The binder covers a stretch of strands and flanking loops on a CENP-V/GFA domain-containing protein from Gammaproteobacteria. The strands present hydrophobic side chains among positively charged arginines and lysines, while the loops offer polar side chains and exposed backbone.

Target sequence: MADVKYPISGSCQCGGVSYQLLAAPKAVVACHCRECQKLSTSAFSITAFVEEENIRFNGPLASWSRVADSGNVNDAAFCPTCGNRIYHYSKAQPGIIKLKPSNLDDTRIINPTRHVWVS

The starting design, a helical minibinder of 94 residues: QFSNLIRFLKRIAELAGNAESAGKYIEEIYDTISKVFPDKKEQARIDRQFEKAERAYEHDPDGLIDALLNILAQNGMSQDELDDIMSAIFKIQQ

Predicted complex (target, then binder):
Amino acid sequence: MADVKYPISGSCQCGGVSYQLLAAPKAVVACHCRECQKLSTSAFSITAFVEEENIRFNGPLASWSRVADSGNVNDAAFCPTCGNRIYHYSKAQPGIIKLKPSNLDDTRIINPTRHVWVS
Amino acid sequence: QFSNLIRFLKRIAELAGNAESAGKYIEEIYDTISKVFPDKKEQARIDRQFEKAERAYEHDPDGLIDALLNILAQNGMSQDELDDIMSAIFKIQQ
């Protein structure tokens, strides 16, 4: 078993956006709801919860905003060239980046530690 | 008005050893949940689920957190809101 060594780099499919993860995520969560299936185009979406101080982004990011049922605004950041979703961010919970972590060069850390299921 | 939820969240904070500092994050979670489920009858029904879950997982912080997220998801909370809840839980557990 090899120790994970930080930083770990990641990038979008085209390489125009890159990032470095400096420390382990607080949690890695799989969500199995229909919205997450649509977002990920797979059976579930994986999100790594990362403290903002532990991640650095480079390159151009586009964003779009959603207003949730609570009234909270959620931003989705993506590469404007290839469309690859990179992270989500909520102003209601500052300091936490919701990274879409499958773009990491070392994927040993993307195994979910929690699962959220819907009916 | 979610009195069982508040006690549930305080239990998570107590098990994490952070009851003194957790109050504002508990309030944030409560406010978020109240806005997502504004109907009083629905609130009461959901709140009873927290009462049962607290008894089942009283000394199990991971069980309490899992129950919190899954109760909210089963009642229709979106991923964006669940992610905000999970983020606030991390701040309680710091």
């Amino acid at each position: 078993m090899a120790d994970v060594k930080y930083p770990i780099s990641g990038s979008c499919q085209c390489g125009g956006v890159s990032y470095q993860l400096l420390a382990a995520p607080k949690a890695v969560v799989a969500c199995h709801c229909r919205e997450c299936q649509k977002l990920s185009t797979s059976a579930f979406s994986i999100t790594a919860f990362v403290e903002e101080e532990n991640i650095r982004f480079n390159g151009p990011l586009a964003s779009w905003s959603r207003v949730a049922d609570s009234g909270n605004v959620n931003d989705a950041a993506f590469c404007p060239t290839c469309g690859n979703r990179i992270y989500h961010y909520s102003k209601a919970q500052p300091g936490i980046i919701k990274l879409k972590p499958s773009n990491l060069d070392d994927t040993r850390i993307i195994n979910p530690t929690r699962h959220v299921w819907v009916s | 008005q979610f009195s069982n939820l508040i006690r549930f969240l305080k239990r998570i904070a107590e098990l994490a050893g952070n009851a003194e500092s957790a109050g504002k994050y508990i309030e944030e979670i409560y406010d978020t949940i109240s806005k997502v489920f504004p109907d009083k009858k629905e609130q009461a029904r959901i709140d009873r689920q927290f009462e049962k879950a607290e008894r089942a997982y009283e000394h199990d912080p991971d069980g309490l957190i899992d129950a919190l997220l899954n109760i909210l998801a089963q009642n229709g909370m979106s991923q964006d809101e669940l992610d905000d809840i999970m983020s606030a839980i991390f701040k309680i557990q710091q």

All structures and effects on binding described here come from computational prediction, not from laboratory measurement. Each variant mutates the binder and is compared with the baseline, the best design up to that point.

## Variant 1: Met86→Trp and Lys91→His

In binder helix 5, Met86 rests against the target's Phe49, while Lys91 hydrogen-bonds to target Gln93 and the Pro94 backbone. Replacing both is expected to give a weaker binder, so the starting design stays. No reliable bound arrangement emerges, leaving the cause open.

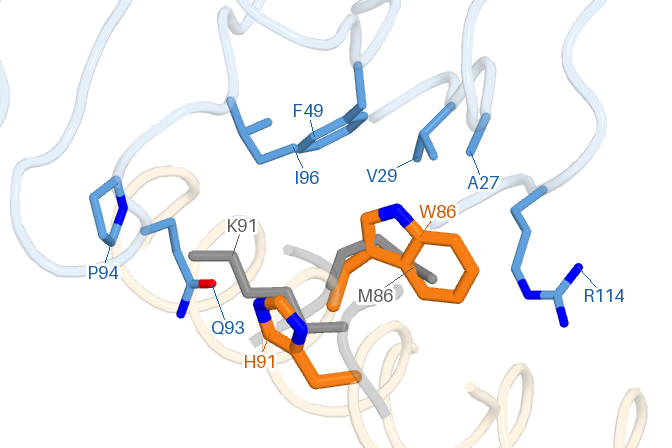
Met86→Trp and Lys91→His near target Phe49, Gln93 and Pro94, with old side chains gray, new ones orange and target residues blue. Dashes in these pictures mark polar contacts in a single prediction; some don't hold up in repeat predictions, and the text doesn't count them.

## Variant 2: Asp83→Leu and Asp84→Thr

Also in helix 5, Asp83 lies against target Phe49 and Lys98. Its neighbor Asp84 forms a salt bridge with that lysine, hydrogen-bonds to target Asn72 and Ser90, and touches Gln93. This variant is expected to be a weaker binder and is dropped. Its placement is uncertain, but removing negative charge beside a lysine is a plausible cost.

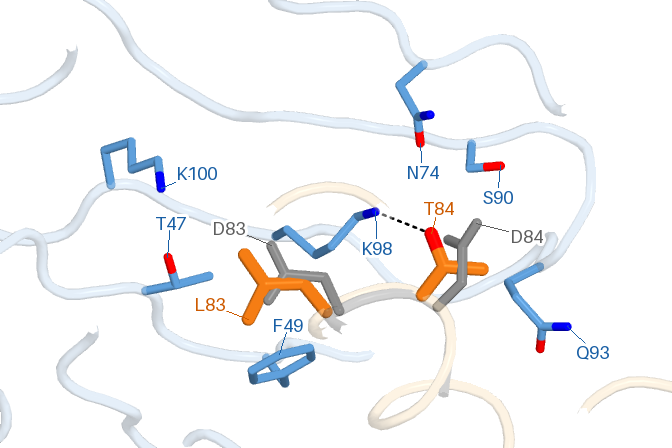
Asp83→Leu and Asp84→Thr beside target Phe49, Ser90, Gln93 and Lys98.

## Variant 3: Asp62→Leu

Asp62, in helix 4, makes a salt bridge with target Arg114. Expected binding is about the same with leucine, and the baseline stands. Leu62 only grazes the arginine, and binder Ile65 loses contact with it, suggesting that this salt bridge is dispensable.

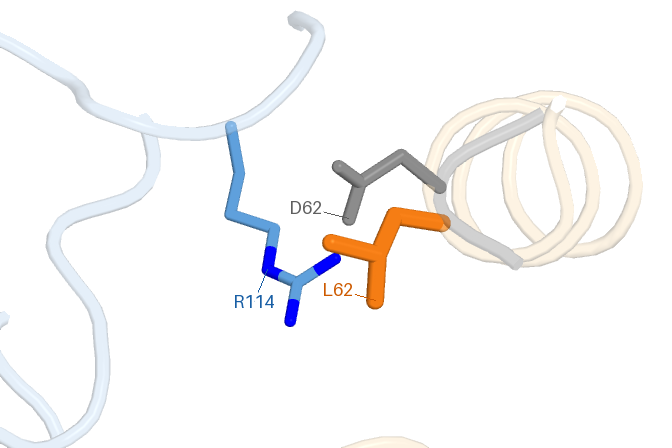
Asp62→Leu next to target Arg114.

## Variant 4: Ile65→Glu and Lys91→Thr

Ile65 in helix 4 leans on target Arg114, and Lys91 bonds to the target loop carrying Gln93 and Pro94. A weaker binder is expected, and neither mutation is kept. Without a dependable model of the complex, contacts cannot explain the decline.

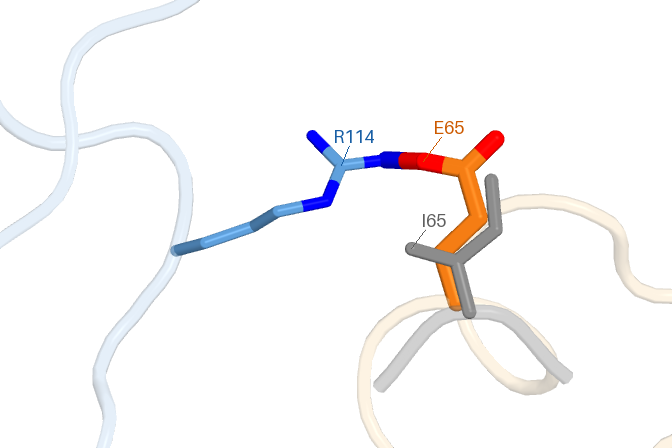
Ile65→Glu alongside target Arg114.

## Variant 5: Glu81→Asp

Glu81 in helix 5 touches target Ala68 and Ser70, hydrogen-bonding to the Ser70 side chain and the backbone of Asp69 and Ser70. With aspartate, the design is expected to be a much stronger binder, and it becomes the baseline.

Asp81 keeps those hydrogen bonds but leaves Ala68, and binder Val36 now reaches target Asp69. Aspartate carries the same charge on a side chain one carbon shorter, so it may hold the loop closer and sacrifice less flexibility on binding.

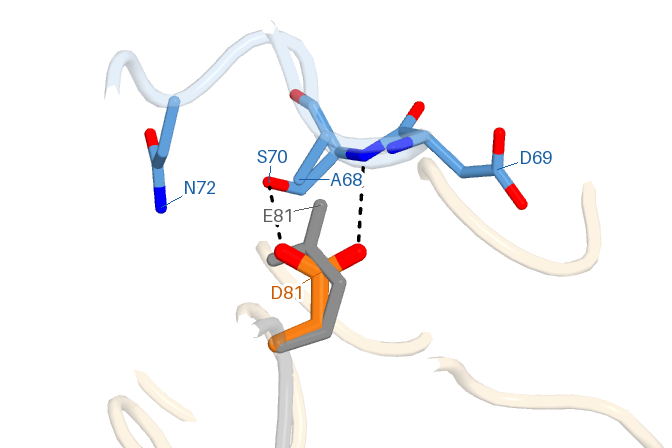
Glu81→Asp with target Ala68, Asp69, Ser70 and Asn72.

## Variant 6: Asn70→Tyr and Asp80→Thr

Binder Asn70 in helix 4 hydrogen-bonds to the target backbone at His115 and Trp117. Asp80 in helix 5 pairs with target Arg66 and touches Asn74. The double mutant is expected to bind about as well and is not retained. Tyr70 merely brushes Trp117, while Thr80 sits against target Ala68 and Asn74. New packing may offset the lost polar bonds, or those bonds may contribute little.

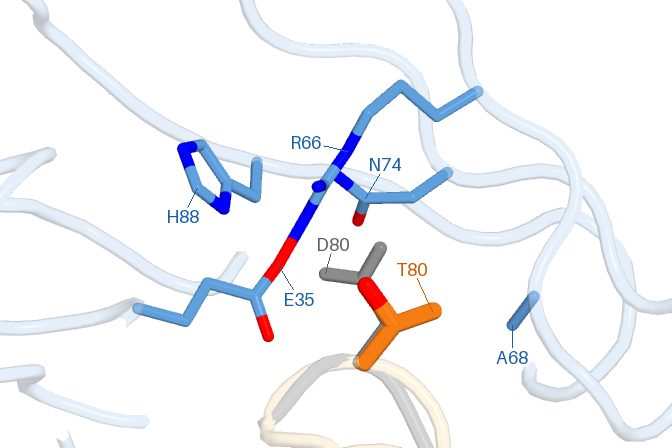
Asp80→Thr among target Arg66, Ala68 and Asn74.

## Variant 7: Phe90→Arg and Lys91→Gln

Late in helix 5, Phe90 lies along target Lys26, and Lys91 bonds to target Gln93 and Pro94. The result is expected to be a much weaker binder, so the baseline holds. Arg90 hydrogen-bonds to the Lys26 backbone, Gln91 finds no lasting partner, and binder Ser87 loses target Ile96. Both a positive charge beside Lys26 and the missing loop bonds could contribute.

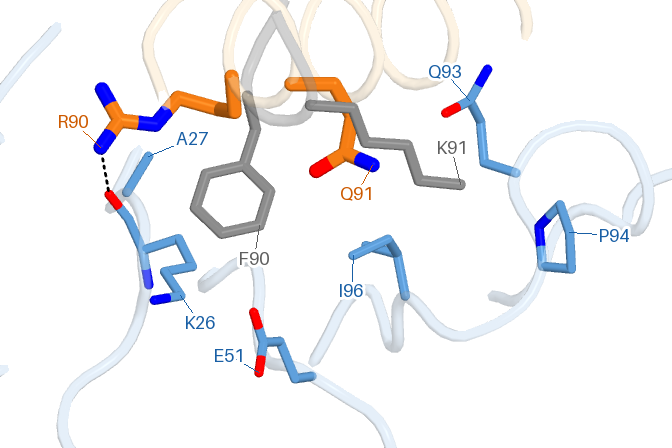
Phe90→Arg and Lys91→Gln near target Lys26, Gln93, Pro94 and Ile96.

## Variant 8: Tyr25→Glu

Tyr25 in helix 2 has no persistent contact with the target. Predicted binding hardly moves with glutamate, and tyrosine stays. Glu25 also lacks a partner, which probably explains the indifference.

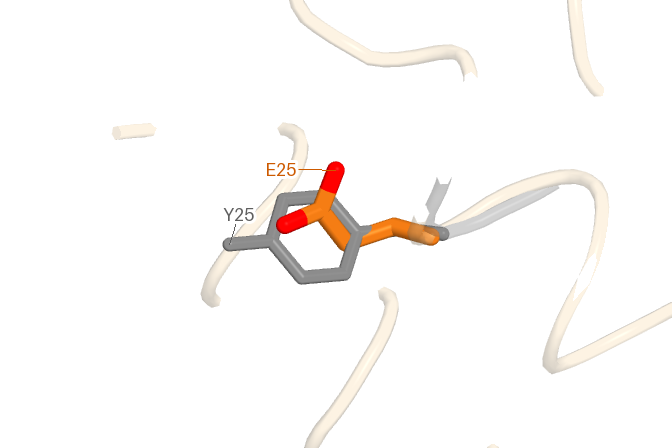
Tyr25→Glu, with no target residue close enough to show.

## Variant 9: Asp62→Glu and Asp81→Asn

Asp62 holds target Arg114 through a salt bridge and a backbone hydrogen bond, while Asp81 grips the target loop at Asp69 and Ser70. This pair is expected to make a far weaker binder and is discarded.

Glu62 preserves its interactions, but Asn81 retains only the bond to the Ser70 side chain, and binder Lys91 loses its bond to target Gln93. A neutral amide may accept backbone hydrogen bonds less well than a carboxylate, although neither mutation is tested alone.

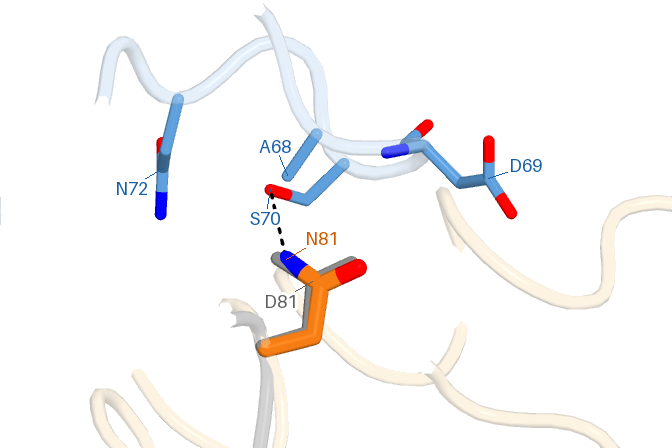
Asp81→Asn beside target Asp69 and Ser70.

## Variant 10: Ser87→Trp

Ser87 in helix 5 sits against target Gln93 and Ile96. Tryptophan is expected to make the binder neither stronger nor weaker, so serine remains. The large ring also reaches target Lys26 and Phe49, but binder Lys91 loses its hydrogen bonds to the target loop. The gains and losses may cancel.

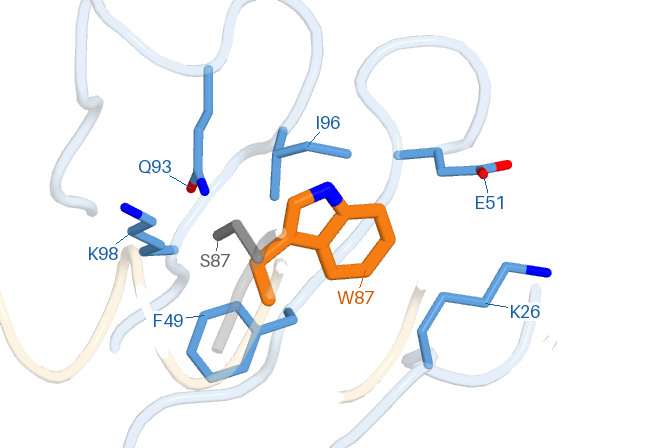
Ser87→Trp among target Lys26, Phe49, Gln93 and Ile96.

## Variant 11: Tyr25→Glu and Glu28→Phe

In helix 2, Tyr25 has no regular target partner, and Glu28 hydrogen-bonds to target Gln93. Together, the mutations are expected to yield a stronger binder, and both join the baseline.

Phe28 lies over target Ala92 and Gln93, while Glu25 takes over the hydrogen bond. Binder Asp84 loses its bond to target Asn72. Since Tyr25→Glu alone makes little difference, the gain seems to need the new ring, perhaps helped by the relocated glutamate.

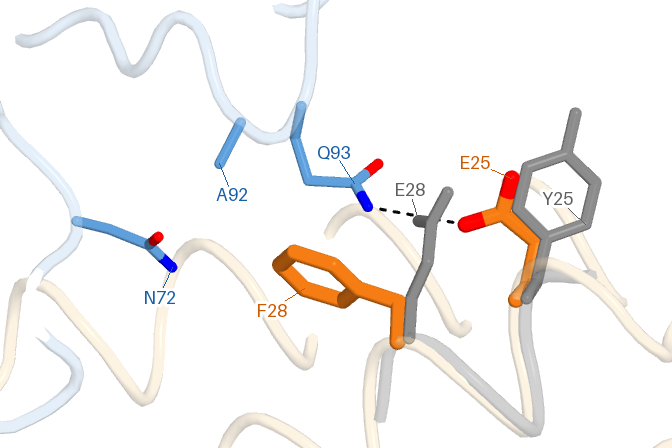
Tyr25→Glu and Glu28→Phe with target Asn72, Ala92 and Gln93.

## Variant 12: Phe8→Leu and Glu58→Ser

Neither Phe8 in helix 1 nor Glu58 in a binder loop consistently touches the target. An equally strong binder is expected, more or less, and the baseline is unchanged. The new residues stay off the interface too, and binder Leu69 loses target Val116 at no apparent cost.

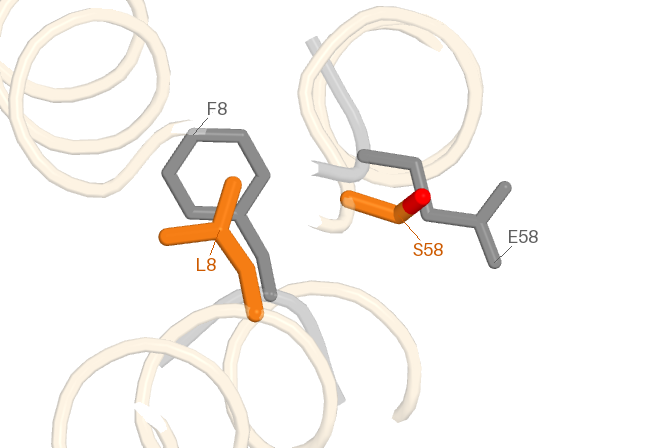
Phe8→Leu and Glu58→Ser, with no target residue near enough to draw.

## Variant 13: Val36→Met

Val36 in helix 2 nestles against target Asp69 and Ser70. The methionine variant is expected to be a weaker binder, so valine stays. Met36 touches only Asp69, and binder Asp81 loses its hydrogen bond to that residue's backbone. The longer side chain probably disturbs the loop's fit.

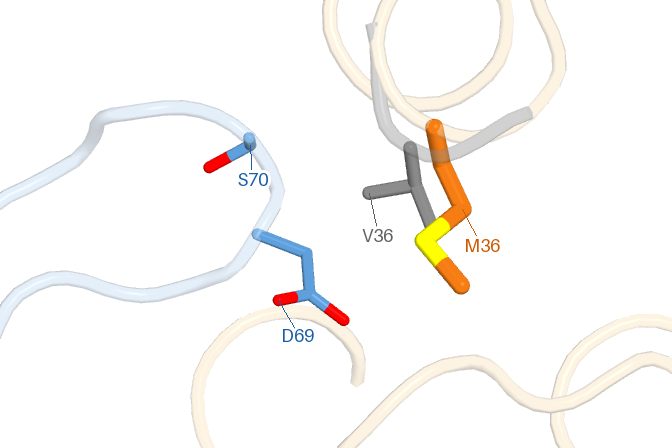
Val36→Met next to target Asp69 and Ser70.

## Variant 14: Glu42→Arg and Phe90→Ile

Glu42 in helix 3 makes no sustained target contact, while Phe90 rests on target Lys26. Here a stronger binder is expected, and both mutations are carried forward. Ile90 touches target Phe49 as well as Lys26, and Arg42 remains without a partner. A compact, branched side chain may fit this patch better, but an indirect effect of the charge reversal cannot be excluded.

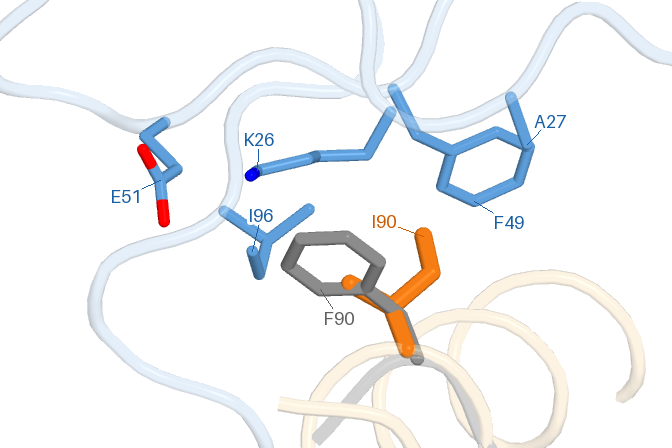
Phe90→Ile near target Lys26, Ala27, Phe49 and Ile96.

## Variant 15: Asp81→His and Gln94→Lys

Asp81 bonds to target Asp69 and Ser70, and the binder's terminal Gln94 hydrogen-bonds to target Glu51. This combination is expected to be a weaker binder and is set aside. Lys94 gains a salt bridge with Glu51, but His81 loses the Asp69 backbone bond, and binder Val36 parts from the loop. Disruption by the bulkier ring may outweigh the new charge pair.

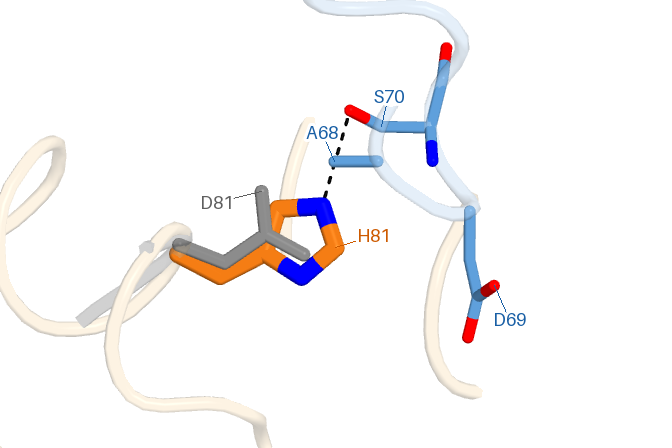
Asp81→His beside target Ala68, Asp69 and Ser70.

## Variant 16: Asp62→Ser and Asp83→Thr

Asp62 pairs with target Arg114, and Asp83 lies against target Phe49 and Lys98. Expected binding is essentially unchanged, and neither mutation is adopted. Ser62 trades the salt bridge for a hydrogen bond, while Thr83 keeps its packing and hydrogen-bonds to Lys98. Small polar residues appear adequate at both sites.

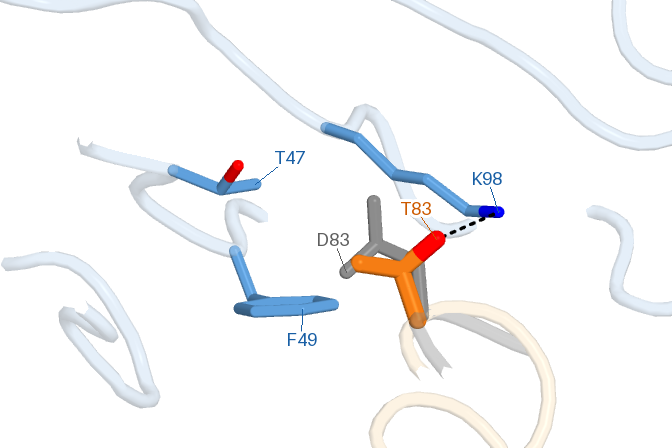
Asp83→Thr with target Thr47, Phe49 and Lys98.

## What this target wants from a binder

The best design is variant 14, which carries Tyr25→Glu, Glu28→Phe, Glu42→Arg, Glu81→Asp and Phe90→Ile. Its interface is confidently modelled, and it is expected to be a much stronger binder than the start.

Final sequence: QFSNLIRFLKRIAELAGNAESAGKEIEFIYDTISKVFPDKKRQARIDRQFEKAERAYEHDPDGLIDALLNILAQNGMSQDDLDDIMSAIIKIQQ

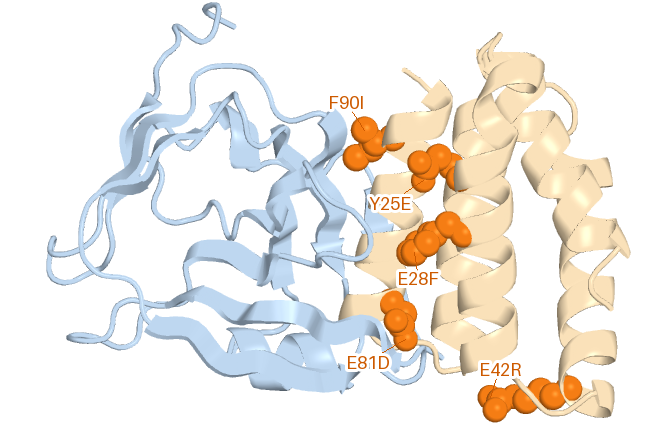
The final complex, with the target pale blue, the binder pale orange and side chains that differ from the start as orange spheres.

The predictions most clearly favor a close fit to the target loop at Asp69 and Ser70, with a short, negative aspartate at binder position 81 and a compact valine at 36. Glutamate at 81 and methionine at 36 fare worse, as do variants containing Asn81 or His81.

Around target Gln93, they favor an aromatic Phe28 together with Glu25 on the binder. Near target Lys26 and Phe49, they lean toward a hydrophobic isoleucine at binder position 90 and away from arginine. They also support keeping binder Asp84 and Lys91 as charged hydrogen-bonding partners. All of this evidence comes from paired mutations, so individual roles are less certain.

Binder position 62 is tolerant, and extra bulk at 87 brings no predicted gain. Overall, the predictions favor added packing only where it spares the hydrogen bonds to the backbone of the target loops around Ser70 and Pro94.